Design review of a nanobody against a Nocardiopsaceae DUF2087 protein

The target is a DUF2087 domain-containing protein from Nocardiopsaceae.

Target sequence, possibly one domain of the protein: MLDGPLPEHERLEVLRSCMKDGRITAIPVRRSARLVLLDRVARAFEPGVRYSGDEVNTVLRGFSADVSALRRGLVDEGFMECGRTRYRRCGGTVDL

Starting nanobody, numbered sequentially along the chain: QVQLQESGGGLVQAGSSLRLACAATGSISSFAAMGWYRQAPGKQRGMVAIILSSGKRAYADSVKGRFTISRDNAKNTVYLQMNSLKPEDTATYYCHAKGGGEGYSDDDADDYWGQGTQVTVSS

Co-folded model of the target and the binder:
């Protein structure tokens, strides 16, 4: 089998440990688990669409009150990139 | 004072569709975002879909491809078209609105919630 991302059941187990009902309960310290969480959060954004900082914060508030930690993680791990005044999703798994 | 009124909930069979509506009334200048959250018994309220004042949209992963949020700016109303409903979609659906508009900071925004409308999906 060609290598791909972690099996779905392992990803779901990570999400179960750090999310409850779509809300983040803890941001994992281990990078592999944190990447699973950040990917799930990034999937809320449309690929290639640019968002203002306030728009990003509004979406991220749906997952956690600690928006800045999520936003920093998304940028640091390459799921989002920050332009001059805009953020754009540039990574993560997609449905379409 | 802003008021949000949800409608369109009900009991349907799996695979069916429903369309929720949320009308916003009261003393409002604009909303930075409107959206839908849901809460099933014993669970926390979770985001379903958000539509931003710019028209950009965001969805929870569990509803992508099945649910579509839209907004009628003239009526200050948002809709949630829910297709291919599953029993796990059973919940109370709450309309949410974030006050302010493009250019406003989060510090000045108020959150508004509706009373909720029940959606029950039987298998």
């Amino acid at each position: 089998m060609l290598d791909g991302p972690l099996p779905e059941h392992e990803r779901l187990e990570v999400l179960r440990s750090c999310m409850k009902d779509g809300r983040i309960t803890a941001i994992p310290v281990r990078r592999s688990a944190r990447l699973v969480l950040l990917d799930r959060v990034a999937r809320a954004f449309e690929p290639g669409v640019r968002y203002s900082g306030d728009e990003v914060n509004t979406v991220l508030r749906g997952f956690s009150a600690d928006v800045s930690a999520l936003r920093r993680g998304l940028v640091d791990e390459g799921f989002m990139e920050c332009g001059r005044t805009r953020y754009r999703r540039c990574g993560g798994t997609v449905d379409l | 004072q802003v008021q949000l009124q949800e409608s369109g909930g009900g009991l349907v069979q799996a695979g069916s569709s429903l369309r929720l509506a949320c009308a916003a009334t009261g003393s409002i200048s604009s909303f930075a975002a409107m959206g839908w959250y849901r809460q099933a018994p014993g669970k926390q309220r979770g985001m379903v879909a958000i539509i931003l004042s710019s028209g950009k949209r965001a969805y929870a992963d569990s509803v992508k491809g099945r649910f579509t949020i839209s907004r009628d700016n003239a009526k200050n109303t948002v809709y949630l078209q829910m297709n291919s409903l599953k029993p796990e979609d059973t919940a109370t659906y709450y309309c949410h609105a974030k006050g302010g508009g493009e250019g406003y900071s989060d510090d000045d925004a108020d959150d508004y919630w509706g009373q909720g409308t029940q959606v029950t999906v039987s298998s």

Every structure and binding effect described here is a computational prediction, and none has been measured.

The first mutant has tyrosine in place of Leu52 in the binder's CDR2 and, compared with the starting design, produces much looser predicted binding. The leucine rests against Tyr51, Glu55 and Thr58 of the target. With tyrosine the complex cannot be modelled reliably, so any explanation is tentative, but a polar hydroxyl may be hard to accommodate where a purely nonpolar side chain sat. The starting sequence remains the working design.

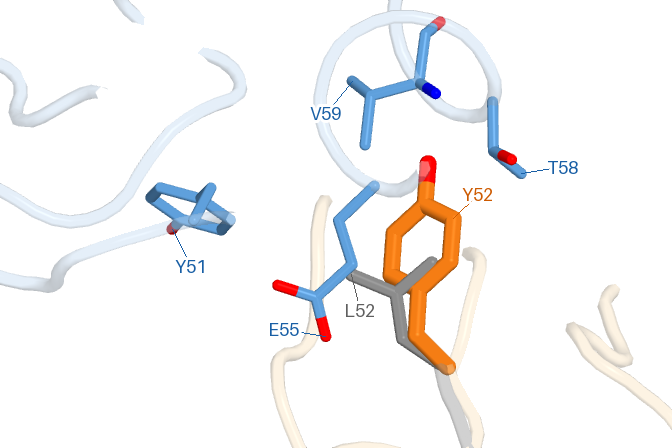
Tyrosine in place of Leu52, overlaid on the earlier pose, with the old side chain in gray, the new one in orange and target Tyr51, Glu55, Thr58 and Val59 in blue. Throughout, dashed lines are the polar contacts of just the one model drawn; only those that persist from model to model count as bonds in the text.

On this prediction, histidine in place of Lys56, also in CDR2, would make binding much weaker. The lysine lies along target Val49 and Tyr51, hydrogen bonds to the backbone of Arg50 and forms a salt bridge with Glu55. The mutant has no dependable placement on the target. One possibility is that a rigid ring fits poorly against this strand, which the flexible lysine can follow. Lysine stays.

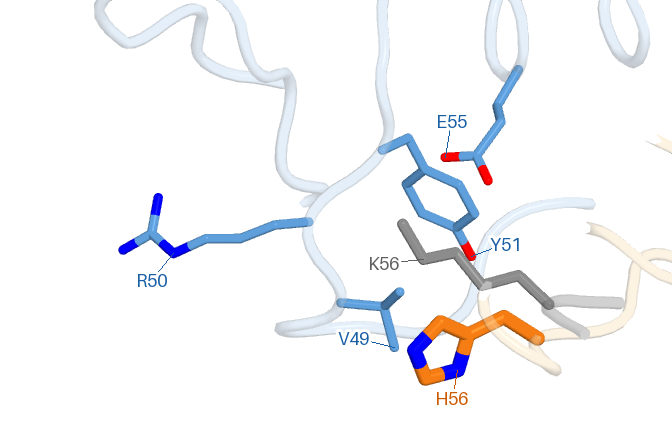
Histidine in place of Lys56, with target Val49, Arg50, Tyr51 and Glu55.

With threonine in place of Asp106 in CDR3, predicted binding is essentially unaffected. The aspartate forms a salt bridge with target Arg61, whereas threonine only brushes Asp54, Asn57, Thr58 and Arg61. The binder's neighboring Asp107 takes over the salt bridge, which suggests that this acidic loop has more than one way to meet the arginine. The change is not carried forward.

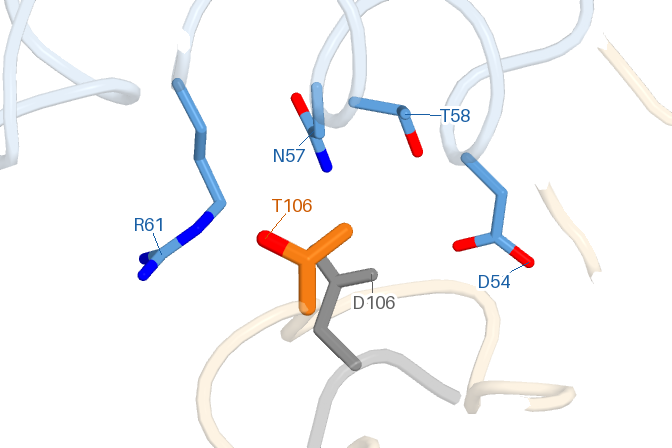
Threonine in place of Asp106, with target Asp54, Asn57, Thr58 and Arg61.

Glutamate in place of Lys98, at the base of CDR3, yields a much looser binder in the prediction. The lysine only grazes target Thr58, and the mutant gives no trustworthy complex, so that slight contact does not explain the loss. Reversing a charge beside a loop already rich in acidic residues might disturb the loop's shape. The working design keeps lysine.

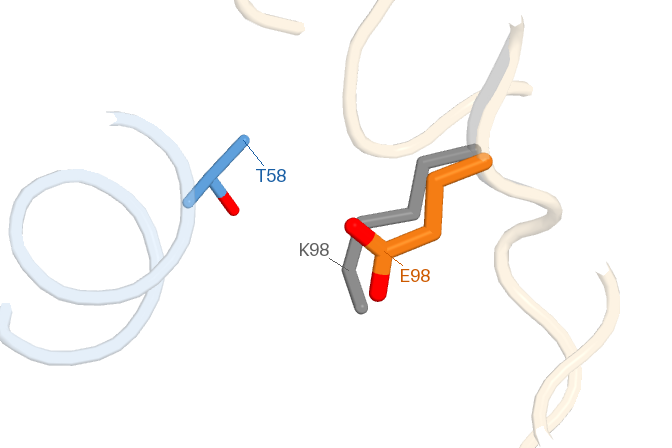
Glutamate in place of Lys98, overlaid on the earlier pose, with target Thr58.

The next mutant carries isoleucine in place of Arg57 in CDR2, and its predicted binding is on par with that of the working design. Both side chains have only glancing contact with target Ala44 and Tyr51, so the arginine's charge appears to contribute little. Elsewhere, the binder's Lys64 comes close to the similarly charged target Arg43, with no evident net cost. Arginine is retained.

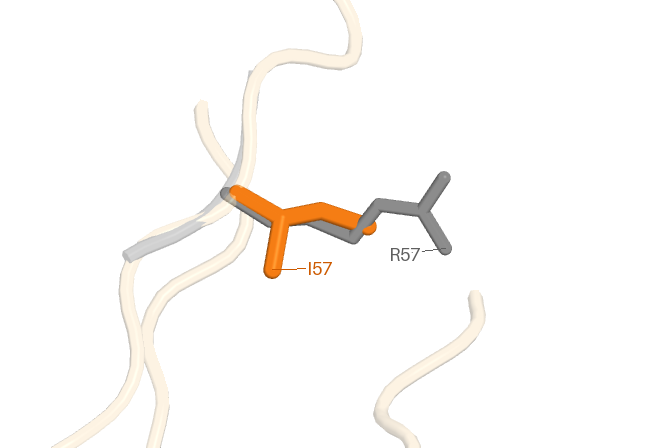
Isoleucine in place of Arg57, with no target residue near enough to be drawn.

Tyrosine in place of Ile50 in CDR2, compared with the working design, produces looser predicted binding. The isoleucine lightly touches Thr58 and Val59 on a target helix, and the mutant's position on the target is uncertain. A compact aliphatic side chain suits those methyl-bearing neighbors, and a long, polar-tipped ring may crowd them. The change is dropped.

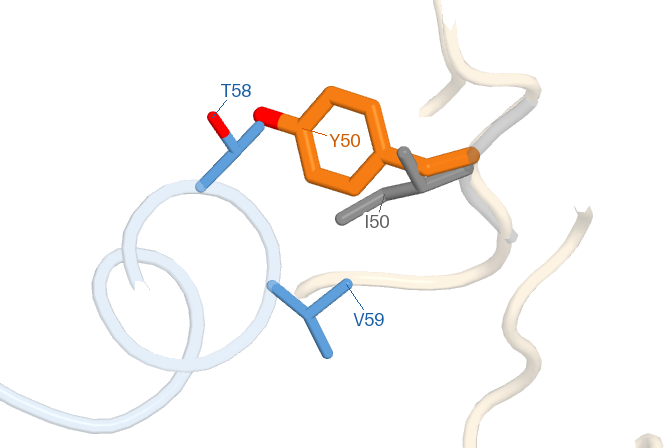
Tyrosine in place of Ile50, with target Thr58 and Val59.

On this prediction, lysine in place of Ser54 in CDR2 would make binding weaker. The serine hydrogen bonds to target Glu55. Lysine could in principle pair with that carboxylate, but no reliable arrangement of the complex emerges. The site may need a short hydrogen bond donor more than it needs an opposite charge. Serine stays.

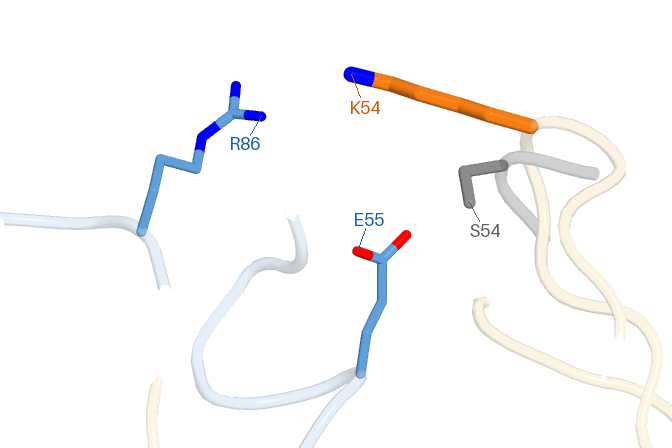
Lysine in place of Ser54, with target Glu55 and Arg86.

With leucine in place of the same Ser54, predicted binding suffers. Leucine cannot donate a side-chain hydrogen bond to target Glu55, and this complex is also too uncertain to inspect. Since a charged and a nonpolar replacement both lose ground, the likely reading is that serine's small size, its hydroxyl or both matter here. The working design is unchanged.

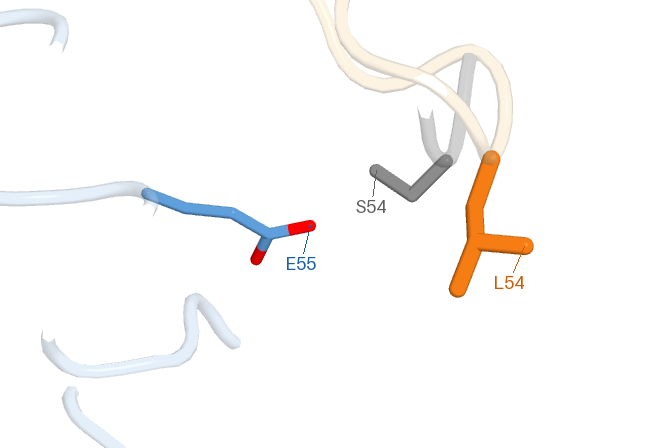
Leucine in place of Ser54, with target Glu55.

Phenylalanine in place of Arg57 yields a binder predicted to be about equivalent to the working design. The ring keeps the marginal contacts with target Ala44 and Tyr51 and adds an equally faint one with Glu46, while the binder's Lys56 ends up near the positive charge of target Arg86. Charged, aliphatic and aromatic residues all fare alike at position 57, probably because little of the side chain meets the target. Arginine stays.

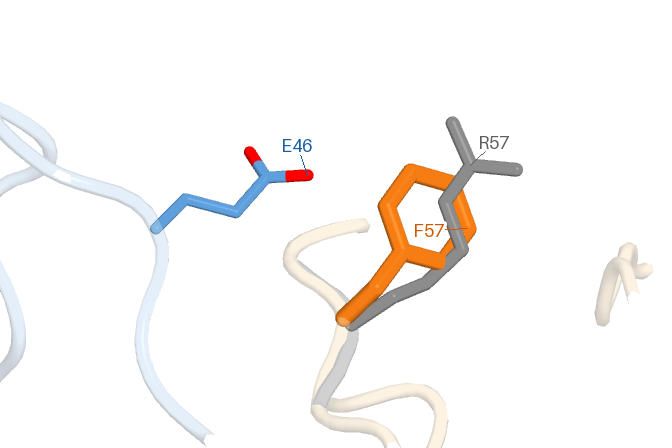
Phenylalanine in place of Arg57, with target Glu46.

For the mutant with phenylalanine in place of Leu52, predicted binding is much stronger than that of the working design. The ring keeps the leucine's contacts with target Tyr51, Glu55 and Thr58 and extends to Val59. Around it, the binder's Ile50 settles against Val59 and its Lys56 against Arg50, although Lys56 also nears the like charge of Arg86 and the binder's Met47 loses touch with target Gly62.

The gain plausibly comes from covering this largely nonpolar patch more completely. Tyrosine has the same ring and fared badly, which points to its hydroxyl as the liability. The Phe52 mutant becomes the working design.

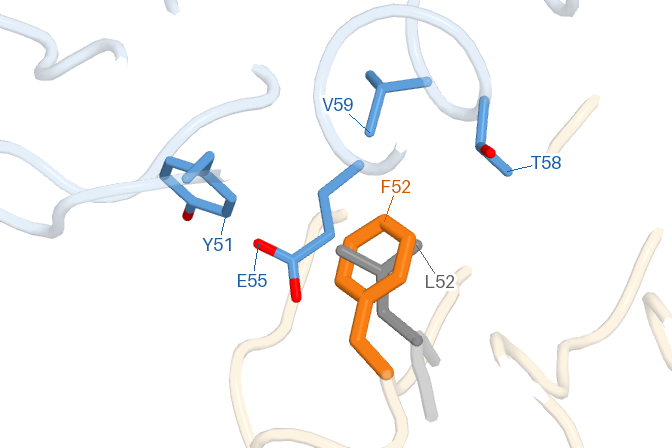
Phenylalanine in place of Leu52, with target Tyr51, Glu55, Thr58 and Val59.

Glycine in place of Lys98, compared with the new working design, produces looser predicted binding. The faint contact with target Thr58 disappears, and the binder's Lys64 moves away from the like charge of target Arg43. Neither difference readily accounts for the loss. Taken with the glutamate result, it suggests that the lysine helps indirectly, perhaps by supporting CDR3, where it precedes a run of glycines. Lysine is kept.

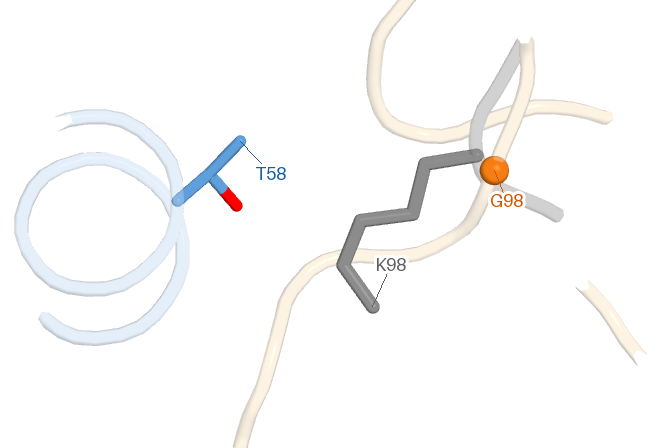
Glycine in place of Lys98, with target Thr58.

On this prediction, tyrosine in place of Asp107 in CDR3 would make binding little different. The aspartate has no consistent contact with the target in the working design, while the tyrosine lies against target Arg61. Aromatic rings often pair well with arginine, but this added contact brings no evident benefit, possibly because the loop is mobile. The change is not adopted.

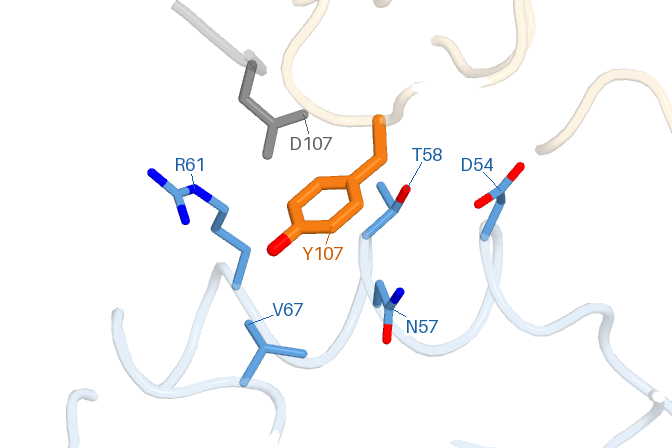
Tyrosine in place of Asp107, with the earlier binder overlaid on the new pose and target Asp54, Asn57, Thr58, Arg61 and Val67 shown.

With methionine in place of Tyr59, at the end of the binder's CDR2, predicted binding improves. Both residues make the same backbone-to-backbone hydrogen bond with target Ala44, so the contacts do not explain the gain. A slimmer, more flexible side chain might let this stretch of backbone sit more comfortably, though that is conjecture. Met59 joins Phe52 in the working design.

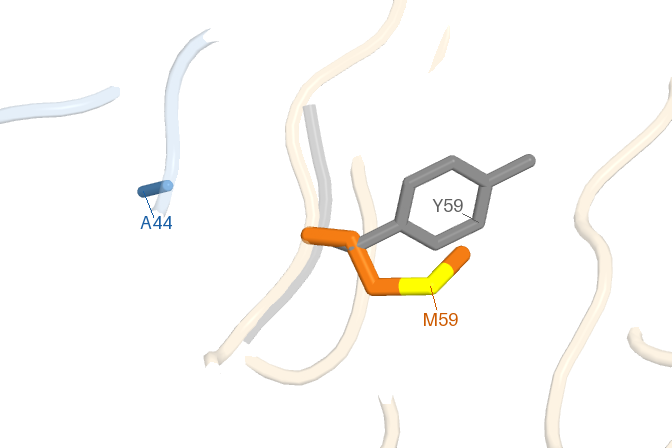
Methionine in place of Tyr59, with target Ala44.

Leucine in place of Phe52, which restores the original residue, yields a much looser binder in the prediction. Leucine still meets target Tyr51, Glu55 and Thr58 but no longer reaches Val59, and the binder's Ile50 loses its close contact with Thr58. The advantage of phenylalanine therefore holds with Met59 present, and it seems to involve the fit of Ile50 as well as the ring's own reach. Phenylalanine stays.

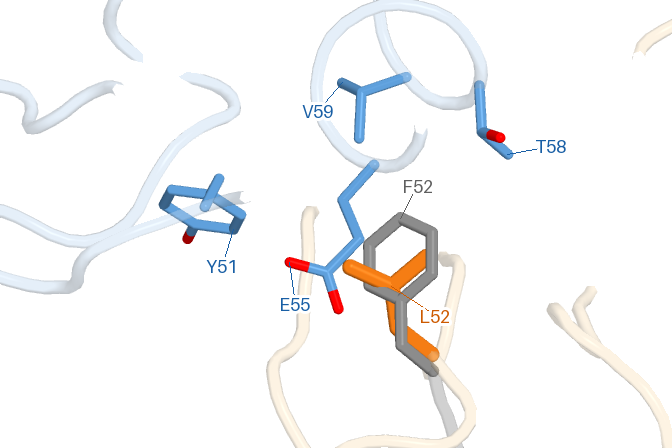
Leucine in place of Phe52, with target Tyr51, Glu55, Thr58 and Val59.

The following mutant has tyrosine in place of Phe52, and its predicted binding is much weaker than that of the working design. Tyrosine stays against target Tyr51 and Glu55 and gains a hydrogen bond to the Glu55 backbone, but gives up the contacts with Thr58 and Val59. The binder's Ser54 also loses its hydrogen bond to Glu55. Satisfying the hydroxyl appears to draw the ring off the nonpolar patch, at a cost the new bond does not repay. The change is set aside.

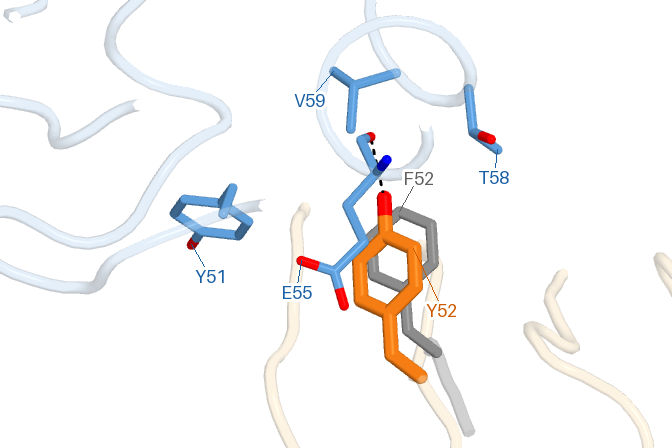
Tyrosine in place of Phe52, with target Tyr51, Glu55, Thr58 and Val59.

Serine in place of Lys56, compared with the working design, produces roughly equivalent predicted binding. Serine preserves the hydrogen bond to the backbone of target Arg50 and the contact with Tyr51. It loses the salt bridge with Glu55 and the packing against Val49 and Arg50, but also removes a positive charge from the vicinity of Arg86, and these effects may offset each other. The salt bridge thus looks dispensable, and histidine's poor showing more likely reflects shape than lost charge. The working design keeps lysine.

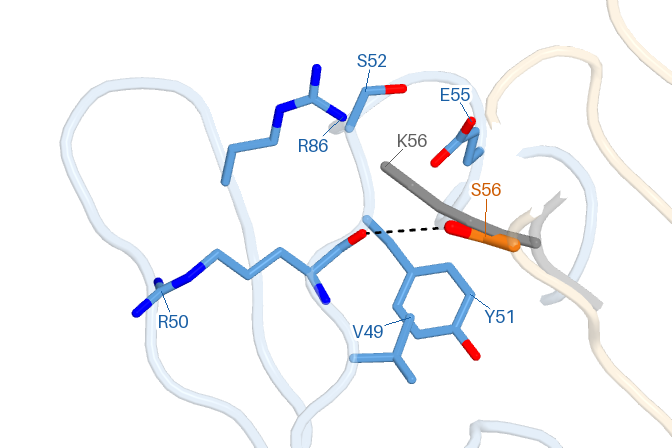
Serine in place of Lys56, with target Val49, Arg50, Tyr51, Ser52, Glu55 and Arg86.

On this prediction, isoleucine in place of Phe52 would make binding much weaker. Where the ring spans target Tyr51, Glu55, Thr58 and Val59, the mutant offers no credible model of the contact. Hydrophobicity alone seems insufficient, and a shorter side chain that branches next to the backbone probably cannot cover the same surface. Phe52 is retained.

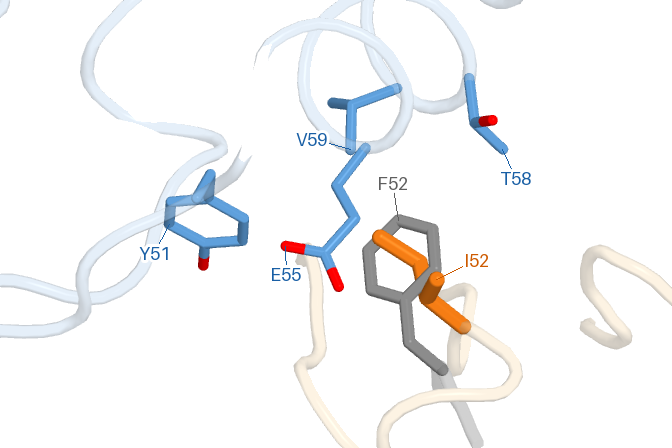
Isoleucine in place of Phe52, with target Tyr51, Glu55, Thr58 and Val59.

With phenylalanine in place of Ala58 in CDR2, predicted binding suffers badly. The alanine sits against target Val59, and the ring keeps that contact while adding Ala44. Three neighboring binder residues pay for it: Ile50 loses target Thr58, Phe52 loses target Tyr51, and Arg57 loses its backbone hydrogen bond to Tyr51. The larger side chain appears to wedge CDR2 away from the target. Alanine stays.

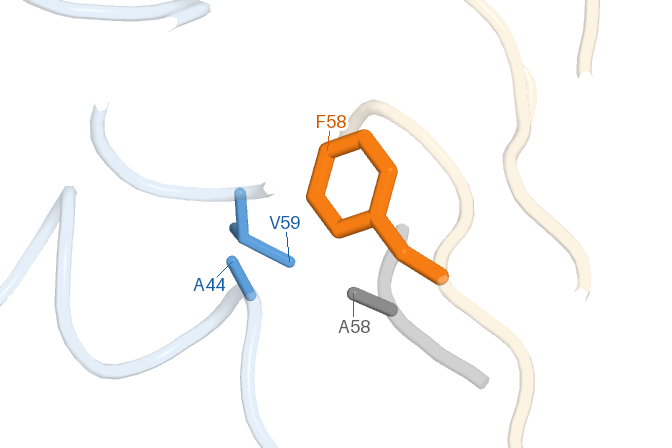
Phenylalanine in place of Ala58, with target Ala44 and Val59.

Proline in place of Phe52 yields a much looser binder in the prediction. No well-defined complex emerges to show what becomes of the contacts with target Tyr51, Glu55, Thr58 and Val59. Proline lacks the reach of the aromatic ring and also restricts the backbone, so it may both uncover the patch and distort CDR2. The change is not kept.

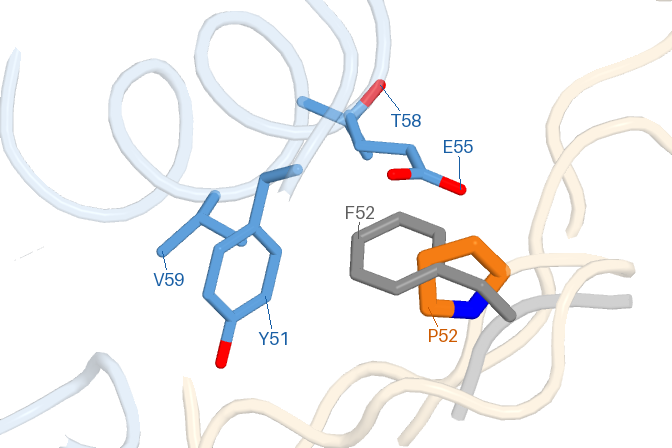
Proline in place of Phe52, with target Tyr51, Glu55, Thr58 and Val59.

The best design overall carries phenylalanine in place of Leu52 and methionine in place of Tyr59. It is predicted to bind much more strongly than the starting nanobody, and its interface is modelled with confidence.

Final sequence: QVQLQESGGGLVQAGSSLRLACAATGSISSFAAMGWYRQAPGKQRGMVAIIFSSGKRAMADSVKGRFTISRDNAKNTVYLQMNSLKPEDTATYYCHAKGGGEGYSDDDADDYWGQGTQVTVSS

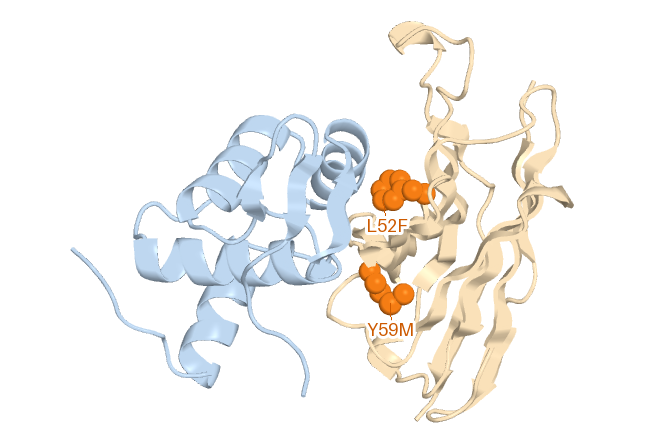
The whole final complex, with the target in pale blue, the binder in pale orange and the changed side chains, Phe52 and Met59, as orange spheres.

The predictions favor a binder whose CDR2 fits closely over target Tyr51, Glu55, Thr58 and Val59. In the binder, they call for phenylalanine at 52, a compact aliphatic residue such as isoleucine at 50, a small residue such as alanine at 58, and serine at 54 to hydrogen bond with target Glu55. Position 56 accepts lysine or serine, both of which bond to the target's Arg50 backbone. Methionine is preferred to tyrosine at 59, and lysine is worth keeping at 98, although the contacts explain neither preference. Positions 57, 106 and 107 tolerate the replacements tried without gaining from them.

The modelled interface also extends into the binder's framework. Lys43 forms a salt bridge with target Asp21, Gln44 contacts Asp21 and Arg23, Met47 rests on Phe63, Asp61 pairs with Arg40 and Arg43, and Lys64 hydrogen bonds to the Arg43 backbone. None of these binder residues is varied here, so their individual importance is unknown.

The predictions argue against tyrosine or smaller nonpolar residues at binder position 52, bulky rings at 50 and 58, larger side chains at 54, histidine at 56, and glutamate or glycine at 98. Above all, they disfavor adding a contact or hydrogen bond at the expense of the close fit between CDR2 and the target's Tyr51, Thr58 and Val59.